# Reading a nanobody interface on UPF0102 protein VCB98_03360

A glutamate projects from a helix of the target, UPF0102 protein VCB98_03360, into a cluster of greasy and positively charged nanobody side chains. Beside that helix lie a hydrophobic patch and aspartate-bearing loops. All structures and binding changes here come from computational modelling of the interface, not from measurement.

Target sequence: MSRERGKAAETFAEQWLAQKGLQPLERNLHLAGAELDLVMLDGDTVVFVEVRHRQQDDYGDGIETVSRRKRRLMARAAECFMATRGPDRDGRFDLIAIDGSLESPRIDWLPDAFDLDDI

Starting nanobody: QVQLQESGGGLVQAGGSLRLSCAASGSTSSILIMGWYRQAPGKEREFVAGILGDSITLYADSVKGRFTISRDNDTVYLQMNSLKPEDTAVYYCAAFLYRKSLSEKRIIYWGQGTQVTVSS

The predicted pose of the binder on its target:
Amino acid sequence: MSRERGKAAETFAEQWLAQKGLQPLERNLHLAGAELDLVMLDGDTVVFVEVRHRQQDDYGDGIETVSRRKRRLMARAAECFMATRGPDRDGRFDLIAIDGSLESPRIDWLPDAFDLDDI
Amino acid sequence: QVQLQESGGGLVQAGGSLRLSCAASGSTSSILIMGWYRQAPGKEREFVAGILGDSITLYADSVKGRFTISRDNDTVYLQMNSLKPEDTAVYYCAAFLYRKSLSEKRIIYWGQGTQVTVSS
Repeated sequence: MSRERGKAAETFAEQWLAQKGLQPLERNLHLAGAELDLVMLDGDTVVFVEVRHRQQDDYGDGIETVSRRKRRLMARAAECFMATRGPDRDGRFDLIAIDGSLESPRIDWLPDAFDLDDI
Repeated sequence: QVQLQESGGGLVQAGGSLRLSCAASGSTSSILIMGWYRQAPGKEREFVAGILGDSITLYADSVKGRFTISRDNDTVYLQMNSLKPEDTAVYYCAAFLYRKSLSEKRIIYWGQGTQVTVSS
């Protein structure tokens, strides 16, 4: 995936979620062999956000494009992060799907998009 | 139920070494992460080191290069080298159970703690 286009989409998603009341914690966190796009706080809950930016027609669901292997790596990274920064906190995975240009996007926000048992 | 037994704490001169051990017993098959936290008087508990499974290790920046965590089955070890007075704290072993979802309450078992004192 293009690193430059991915950064723009992540910046957009972070700002969009911040307007919804989430607080930024980390971006592009590398941990346990995986990269977490965004890490944010929703109150006391740590939110790990996967950002997808789609500019062409894609008849598949954005969730269906996050592979089982990637979800497994994200889960390991998330558990490691929470052990270091907030062992007593709740966590969740969210998906932000951005369709179209970042100037006129369509945003789908799927809170709690993955469970560890779905891996 | 999981029980954790720490050992190996004590008094040491700055620059010295200590090796902590933590043996887990009981229903240990669900343990995902074992690790060490420490708490100095009047301060909040802080993460020191952790191990996921038997190979993925994590360290606080303040101990990287000086401390090494390892795990043999249900016993975790913390080798602490080049100790500094700032490392003085009660060290707690912790065991984090596997959970089906990050939104489920995490179950954490704690040891009773072992004192580490580093004199200058």

The glutamate is target Glu79. Numbering runs sequentially along each chain rather than following an antibody scheme. Every substitution is in the binder, and each design is built on and compared with the reference, the best design so far.

## Ser103→Arg

Ser103, in CDR3, forms a backbone hydrogen bond with target Gly91. In predicted binding, Ser103→Arg leaves the binder on par with the reference, which stays. Arginine keeps that bond, lies against target Arg92 and forms a salt bridge with Asp112. The cost of ordering a flexible side chain may offset these additions.

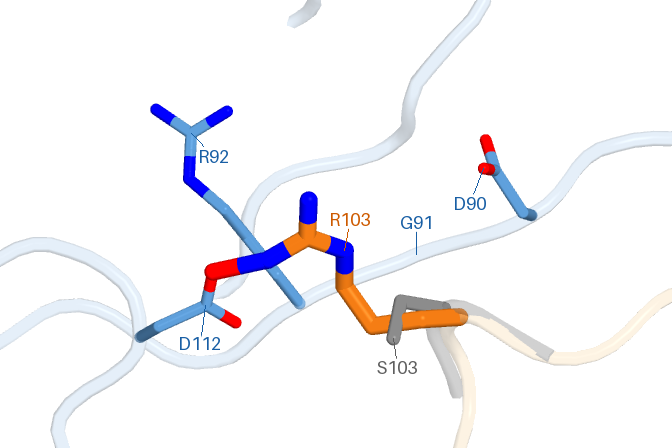
Ser103→Arg near target Gly91, Arg92 and Asp112, with the old side chain gray, the new one orange and target residues blue. In every panel, a dashed line is a polar contact in that particular model; a bond that most other predictions lack is treated as absent in the text.

## Ile33→Thr + Arg106→Asn

Ile33, in CDR1, rests against target Glu79, while Arg106, in CDR3, pairs with its charge. Predicted affinity is flagged as far lower. The model finds no reliable pose, so neither new contacts nor individual blame can be assigned.

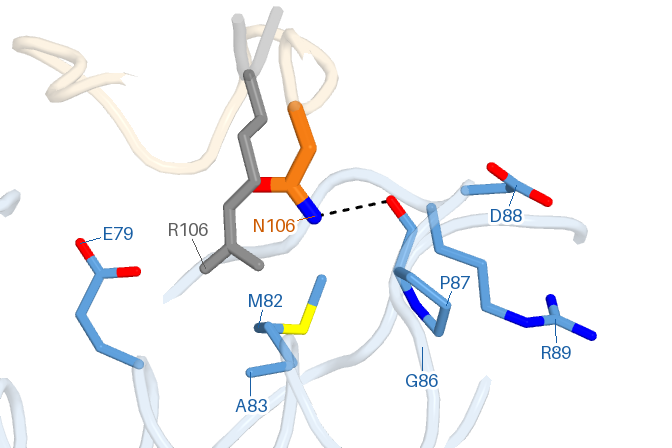
Arg106→Asn near target Glu79, Met82 and Pro87.

## Leu32→His + Glu104→Asn

Leu32, in CDR1, leans on target Glu79, and Glu104, in CDR3, grazes Asp90. The model reads the pair as a probable impairment. His32 still meets Glu79, and Asn104 has no lasting partner. These small differences do not explain the loss.

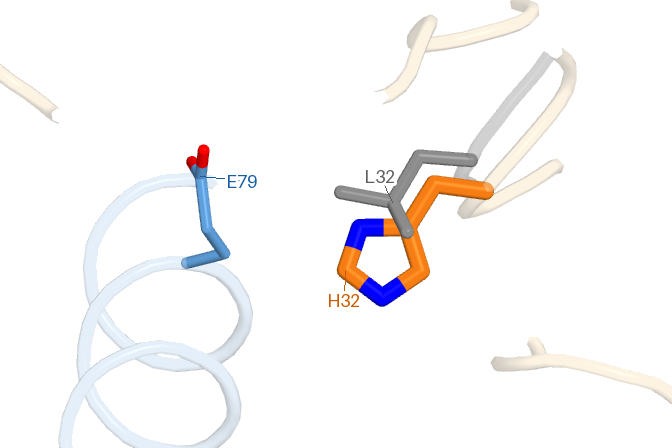
Leu32→His beside target Glu79.

## Leu52→Tyr

Leu52, in CDR2, sits against Cys80 on the target helix. Scoring Leu52→Tyr suggests better predicted binding, and this design becomes the reference. Tyrosine covers both target Cys80 and Arg76, and binder Ile56 now reaches Arg76 too. The broad ring probably helps by offering a face for arginine to lie on.

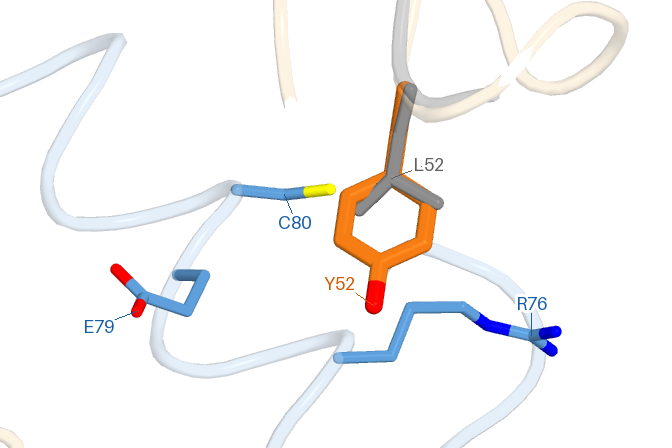
Leu52→Tyr beside target Arg76, Glu79 and Cys80.

## Ile33→Val + Leu58→Phe

Ile33 touches target Glu79, while Leu58, in CDR2, covers Leu31, Cys80 and Thr84. The variant comes out at predicted parity and is not kept. The shorter Val33 loses steady contact, and Phe58 trades target Leu31 for Ala83. Both positions remain hydrophobic, which may be why the exchange is tolerated.

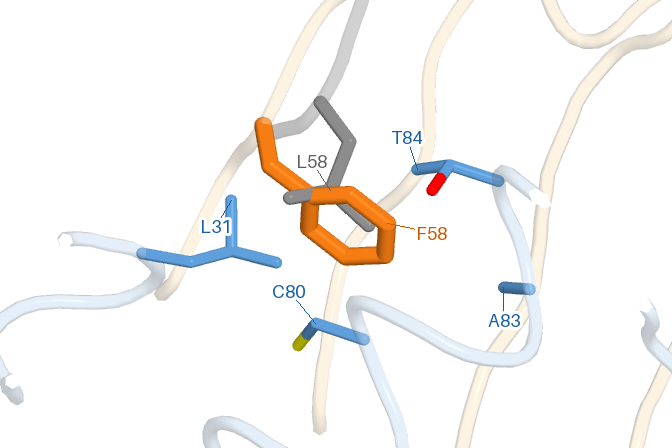
Leu58→Phe among target Leu31, Cys80, Ala83 and Thr84.

## Thr57→Pro

Thr57, in CDR2, has no steady target partner. The Thr57→Pro variant shows essentially unchanged predicted binding, so threonine stays. Proline also remains clear of the target, and the loop apparently accommodates its rigid backbone.

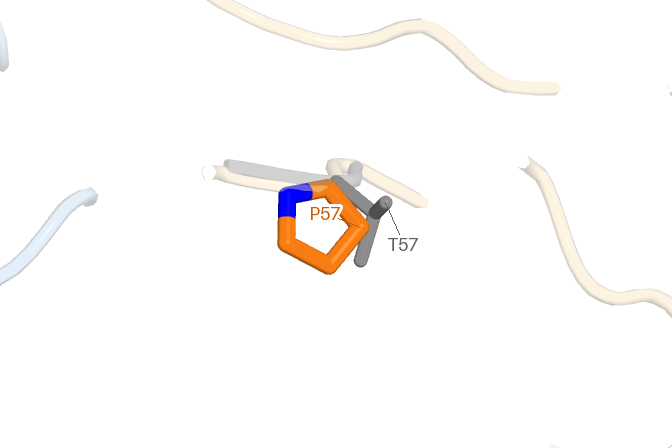
Thr57→Pro, with no target residue close enough to draw.

## Leu32→Ile + Lys100→Arg

Leu32 meets target Glu79. Lys100, in CDR3, lies along target Asp117 and makes backbone hydrogen bonds with it and Leu116. This pair is expected to leave the binder level with the reference, which stands. Ile32 loses its contact and Arg100 keeps only the Leu116 bond, suggesting some slack at both positions.

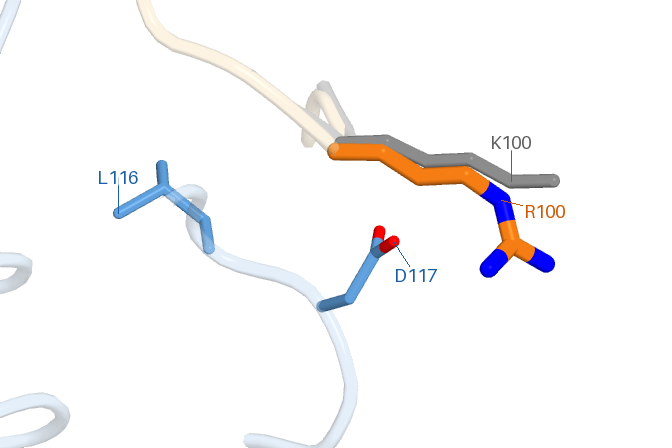
Lys100→Arg beside target Leu116 and Asp117.

## Tyr52→Phe + Leu102→Ala

Tyr52 covers target Arg76 and Cys80. Leu102, in CDR3, nestles among target Phe48, Glu79, Met82, Gly91, Arg92, Phe93 and Leu116, bonding to the Gly91 backbone. Predicted affinity drops sharply. Phe52 retains both partners, but Ala102 only brushes target Asp115 and Leu116. Emptying the hydrophobic pocket is the likelier cause, although neither substitution is tested alone.

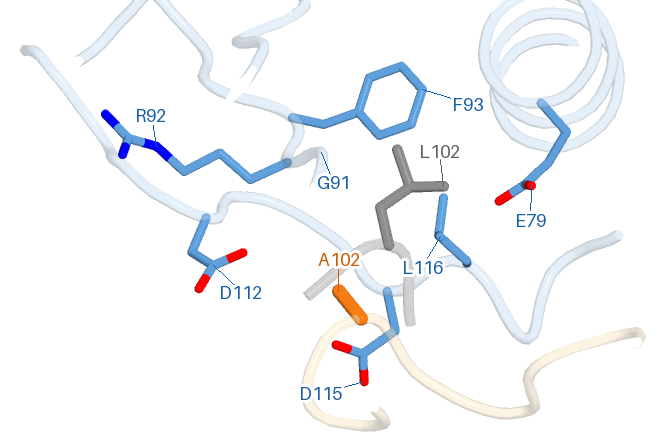
Leu102→Ala near target Gly91, Phe93 and Leu116.

## Tyr52→Arg + Lys100→Arg

Tyr52 spans target Arg76 and Cys80, while Lys100 bonds to the Leu116 and Asp117 backbone. The computed result is a probable setback. Arg52 gives up Cys80 and brings positive charge close to Arg76. Arg100 makes only glancing contact, and binder Ile33 moves from Glu79 to Cys80. Since Arg100 was tolerated earlier, repulsion at position 52 is the stronger suspect.

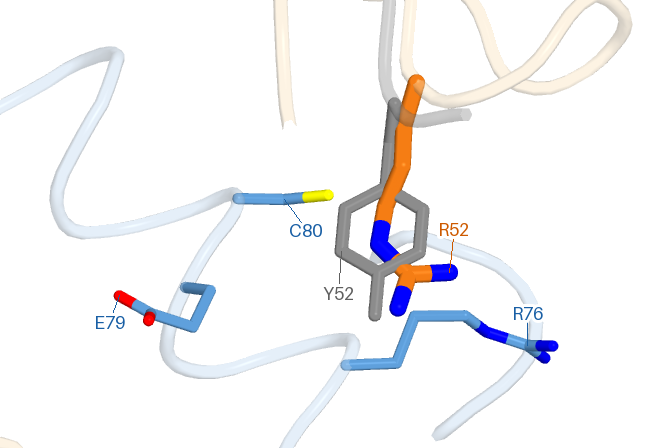
Tyr52→Arg beside target Arg76, Glu79 and Cys80.

## Ile33→Lys

Ile33 lies against the target helix at Glu79. Scoring Ile33→Lys points to far poorer predicted binding, and no dependable pose emerges. A nearby acid might seem to invite lysine, but this spot probably needs a compact, nonpolar side chain. That fits the tolerance of valine and the large loss in the design containing threonine.

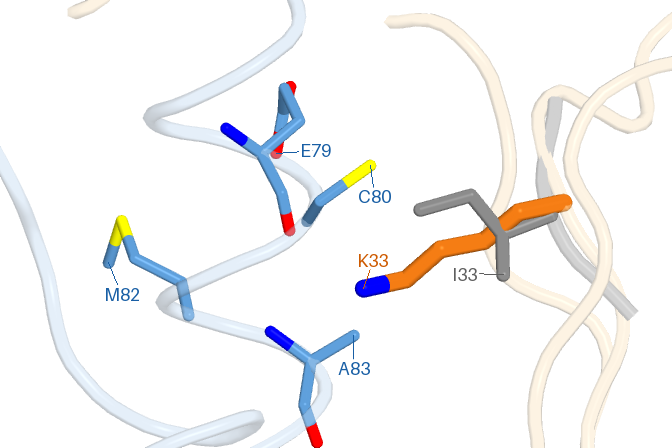
Ile33→Lys laid onto the earlier design's pose, near target Glu79, Cys80, Met82 and Ala83.

## Lys100→Val + Leu102→Gln

Lys100 holds the backbone of target Leu116 and Asp117, and Leu102 fills the pocket by Phe48 and Phe93. The variant gives a predicted affinity loss. The pose shifts, leaving both new residues skimming the target near Leu116. Binder Arg99 loses its salt bridge to Glu79, while binder Ile33 gains Cys80. Polar glutamine probably suits the greasy pocket poorly, though Val100 may contribute.

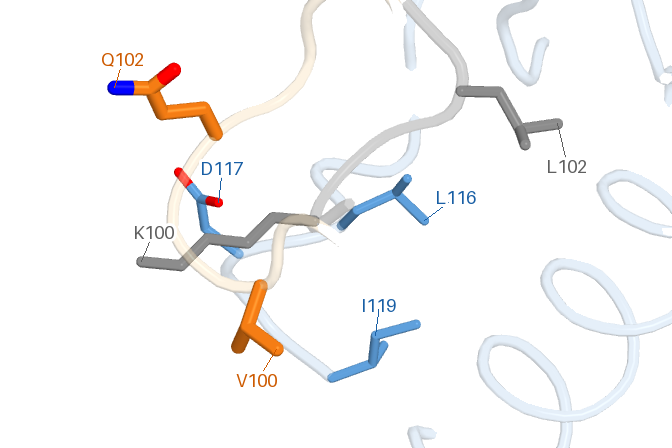
Lys100→Val + Leu102→Gln near target Leu116, Asp117 and Ile119, with the old binder laid onto the new pose.

## Lys100→Arg + Ser103→Arg

Lys100 makes backbone bonds with target Leu116 and Asp117, as Ser103 does with Gly91. The double variant shows better predicted binding and becomes the reference. Arg100 keeps its hold on Asp117, Arg103 forms a salt bridge with target Asp112, and binder Leu102 gains a backbone hydrogen bond to Asp115. Neither arginine brought a gain in earlier designs, so they may work together to seat CDR3 on this acidic surface.

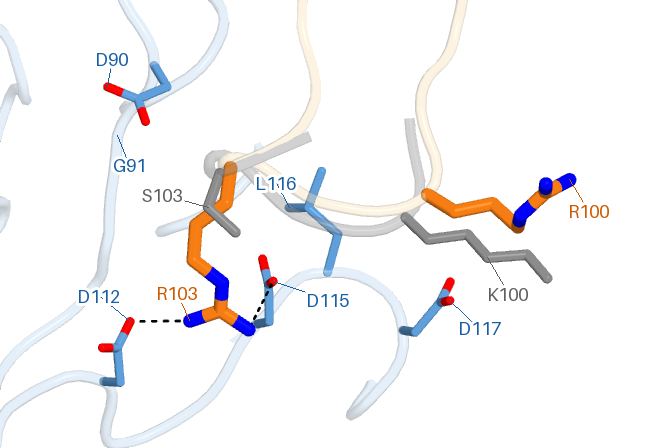
Lys100→Arg + Ser103→Arg near target Asp112, Asp115 and Asp117.

## Leu32→Ile + Phe96→Leu

Leu32 touches target Glu79, and Phe96, in CDR3, covers Ala83 and Pro87. For binding, the model puts this design on par with the reference, which is retained. Ile32 keeps Glu79, while Leu96 keeps only Ala83. Binder Leu102 loses target Arg92 and Asp115, but binder Arg99, Arg106 and Ile108 gain contacts along the target loop from Pro87 to Arg89, perhaps compensating.

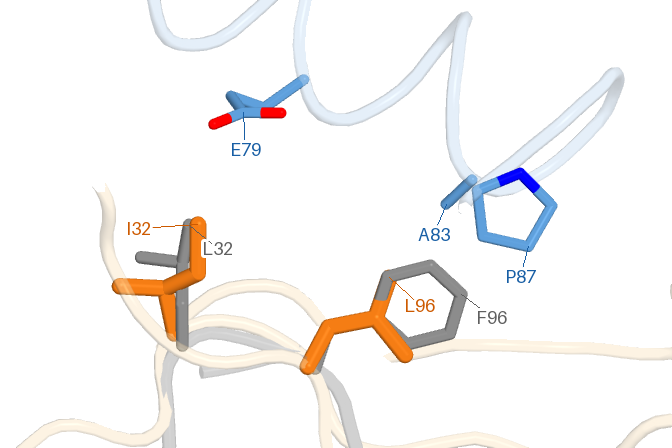
Leu32→Ile + Phe96→Leu near target Glu79, Ala83 and Pro87.

## Ile108→Val

Ile108, in CDR3, rests on target Pro87. Predicted affinity stays flat, and isoleucine is kept. Valine no longer reaches the target steadily, while binder Arg103 settles against target Arg92. The Pro87 contact seems to matter little here.

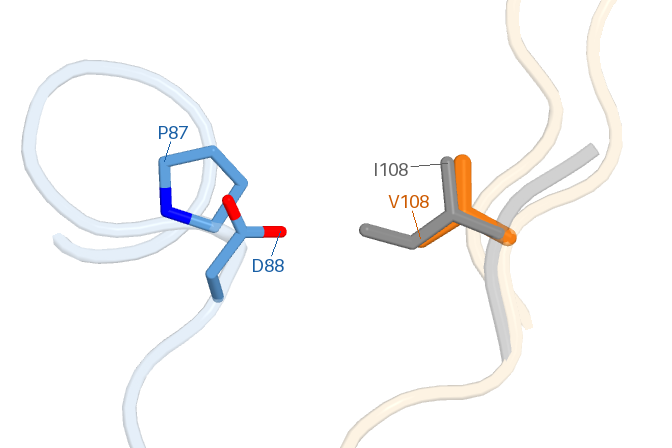
Ile108→Val near target Pro87 and Asp88.

## Arg106→Gln + Ile107→Thr

Arg106 forms a salt bridge with target Glu79, while neighbouring Ile107 has no steady partner. The model calls this a probable improvement, and it becomes the reference. Gln106 hardly reaches Glu79, Thr107 stays off the target, and binder Leu102 loses Glu79 and Met82. The contacts do not explain the gain, and neither substitution can be credited alone.

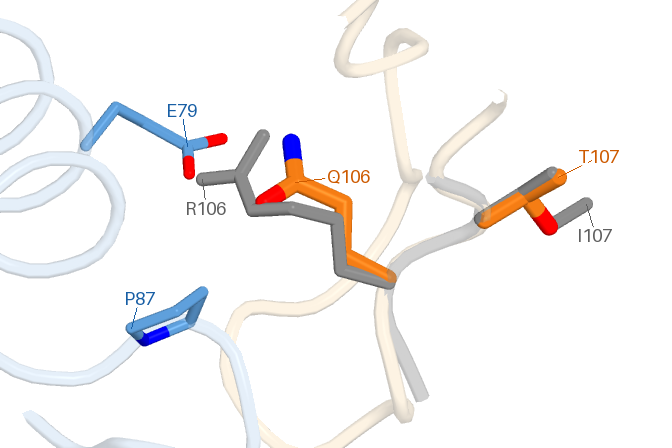
Arg106→Gln + Ile107→Thr near target Glu79 and Pro87.

## Leu58→Asp + Arg103→Leu

Leu58 covers target Leu31, Cys80 and Thr84, while Arg103 engages Gly91, Arg92 and Asp112. Scoring suggests much poorer predicted binding. Asp58 retains only Leu31, and Leu103 touches only target Asp90. Binder Phe96 and Ile108 also leave Pro87, and Leu102 leaves Arg92. Placing charge on a largely nonpolar patch and removing a salt bridge could each be costly.

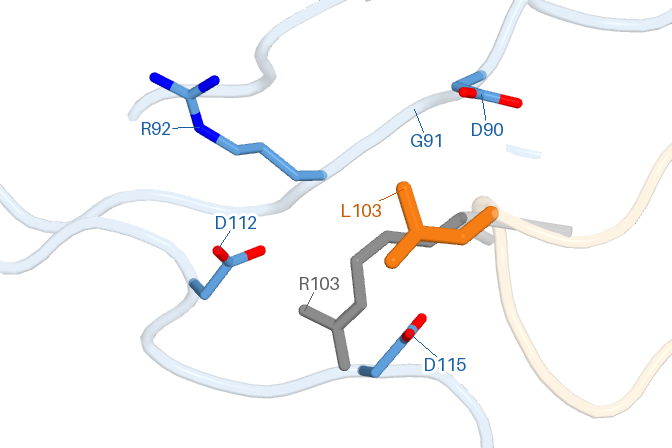
Arg103→Leu near target Asp90, Gly91, Arg92 and Asp112.

## Ser101→Gly + Arg103→Gln

Ser101, in CDR3, hydrogen-bonds to target Asp115, and Arg103 pairs with Asp112 beside Gly91 and Arg92. The variant yields a large predicted affinity loss. Gln103 keeps those partners, but its link to Asp112 becomes a neutral hydrogen bond. Gly101 and binder Leu102 both lose their bonds to Asp115, despite small gains nearby. A more flexible loop and weaker charge pairing may share the blame.

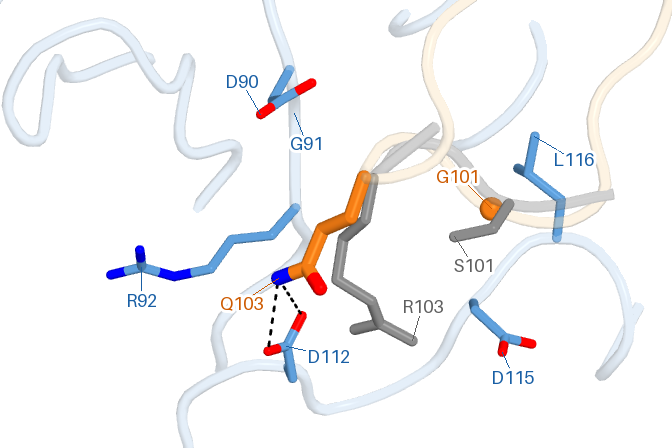
Ser101→Gly + Arg103→Gln near target Gly91, Asp112 and Asp115.

## The resulting nanobody

The best design carries Leu52→Tyr + Lys100→Arg + Ser103→Arg + Arg106→Gln + Ile107→Thr. It is predicted to bind far better than the start, with a confidently modelled interface.

Final sequence: QVQLQESGGGLVQAGGSLRLSCAASGSTSSILIMGWYRQAPGKEREFVAGIYGDSITLYADSVKGRFTISRDNDTVYLQMNSLKPEDTAVYYCAAFLYRRSLREKQTIYWGQGTQVTVSS

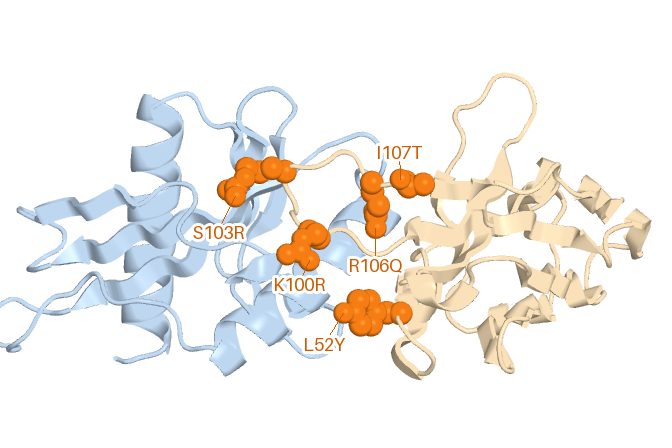
The final complex, with the target pale blue, the binder pale orange and side chains that differ from the start as orange spheres.

## What this target wants

In CDR3, the predictions favor leucine at binder position 102, filling the pocket lined by target Phe48, Phe93 and Leu116. Around it, they favor Ser101 bonding to target Asp115, and the Arg100 and Arg103 pair meeting target Asp117 and Asp112. Binder Arg99 supplies the salt bridge to Glu79, while the one from position 106 appears dispensable.

Along the target helix, they favor a compact hydrophobe at binder position 33, tyrosine at 52 against Arg76 and Cys80, and leucine or phenylalanine at 58. Framework Tyr37 and Phe47 also meet target Ala83 and Thr84, but remain untested. Binder positions 57, 96 and 108 appear more forgiving.

The predictions argue against polar or charged side chains at binder positions 33 and 58, positive charge facing target Arg76, a small or polar residue at 102, and stripping the bonds to Asp112 and Asp115. Most of these warnings rest on paired substitutions, so the blame on any one residue remains an inference.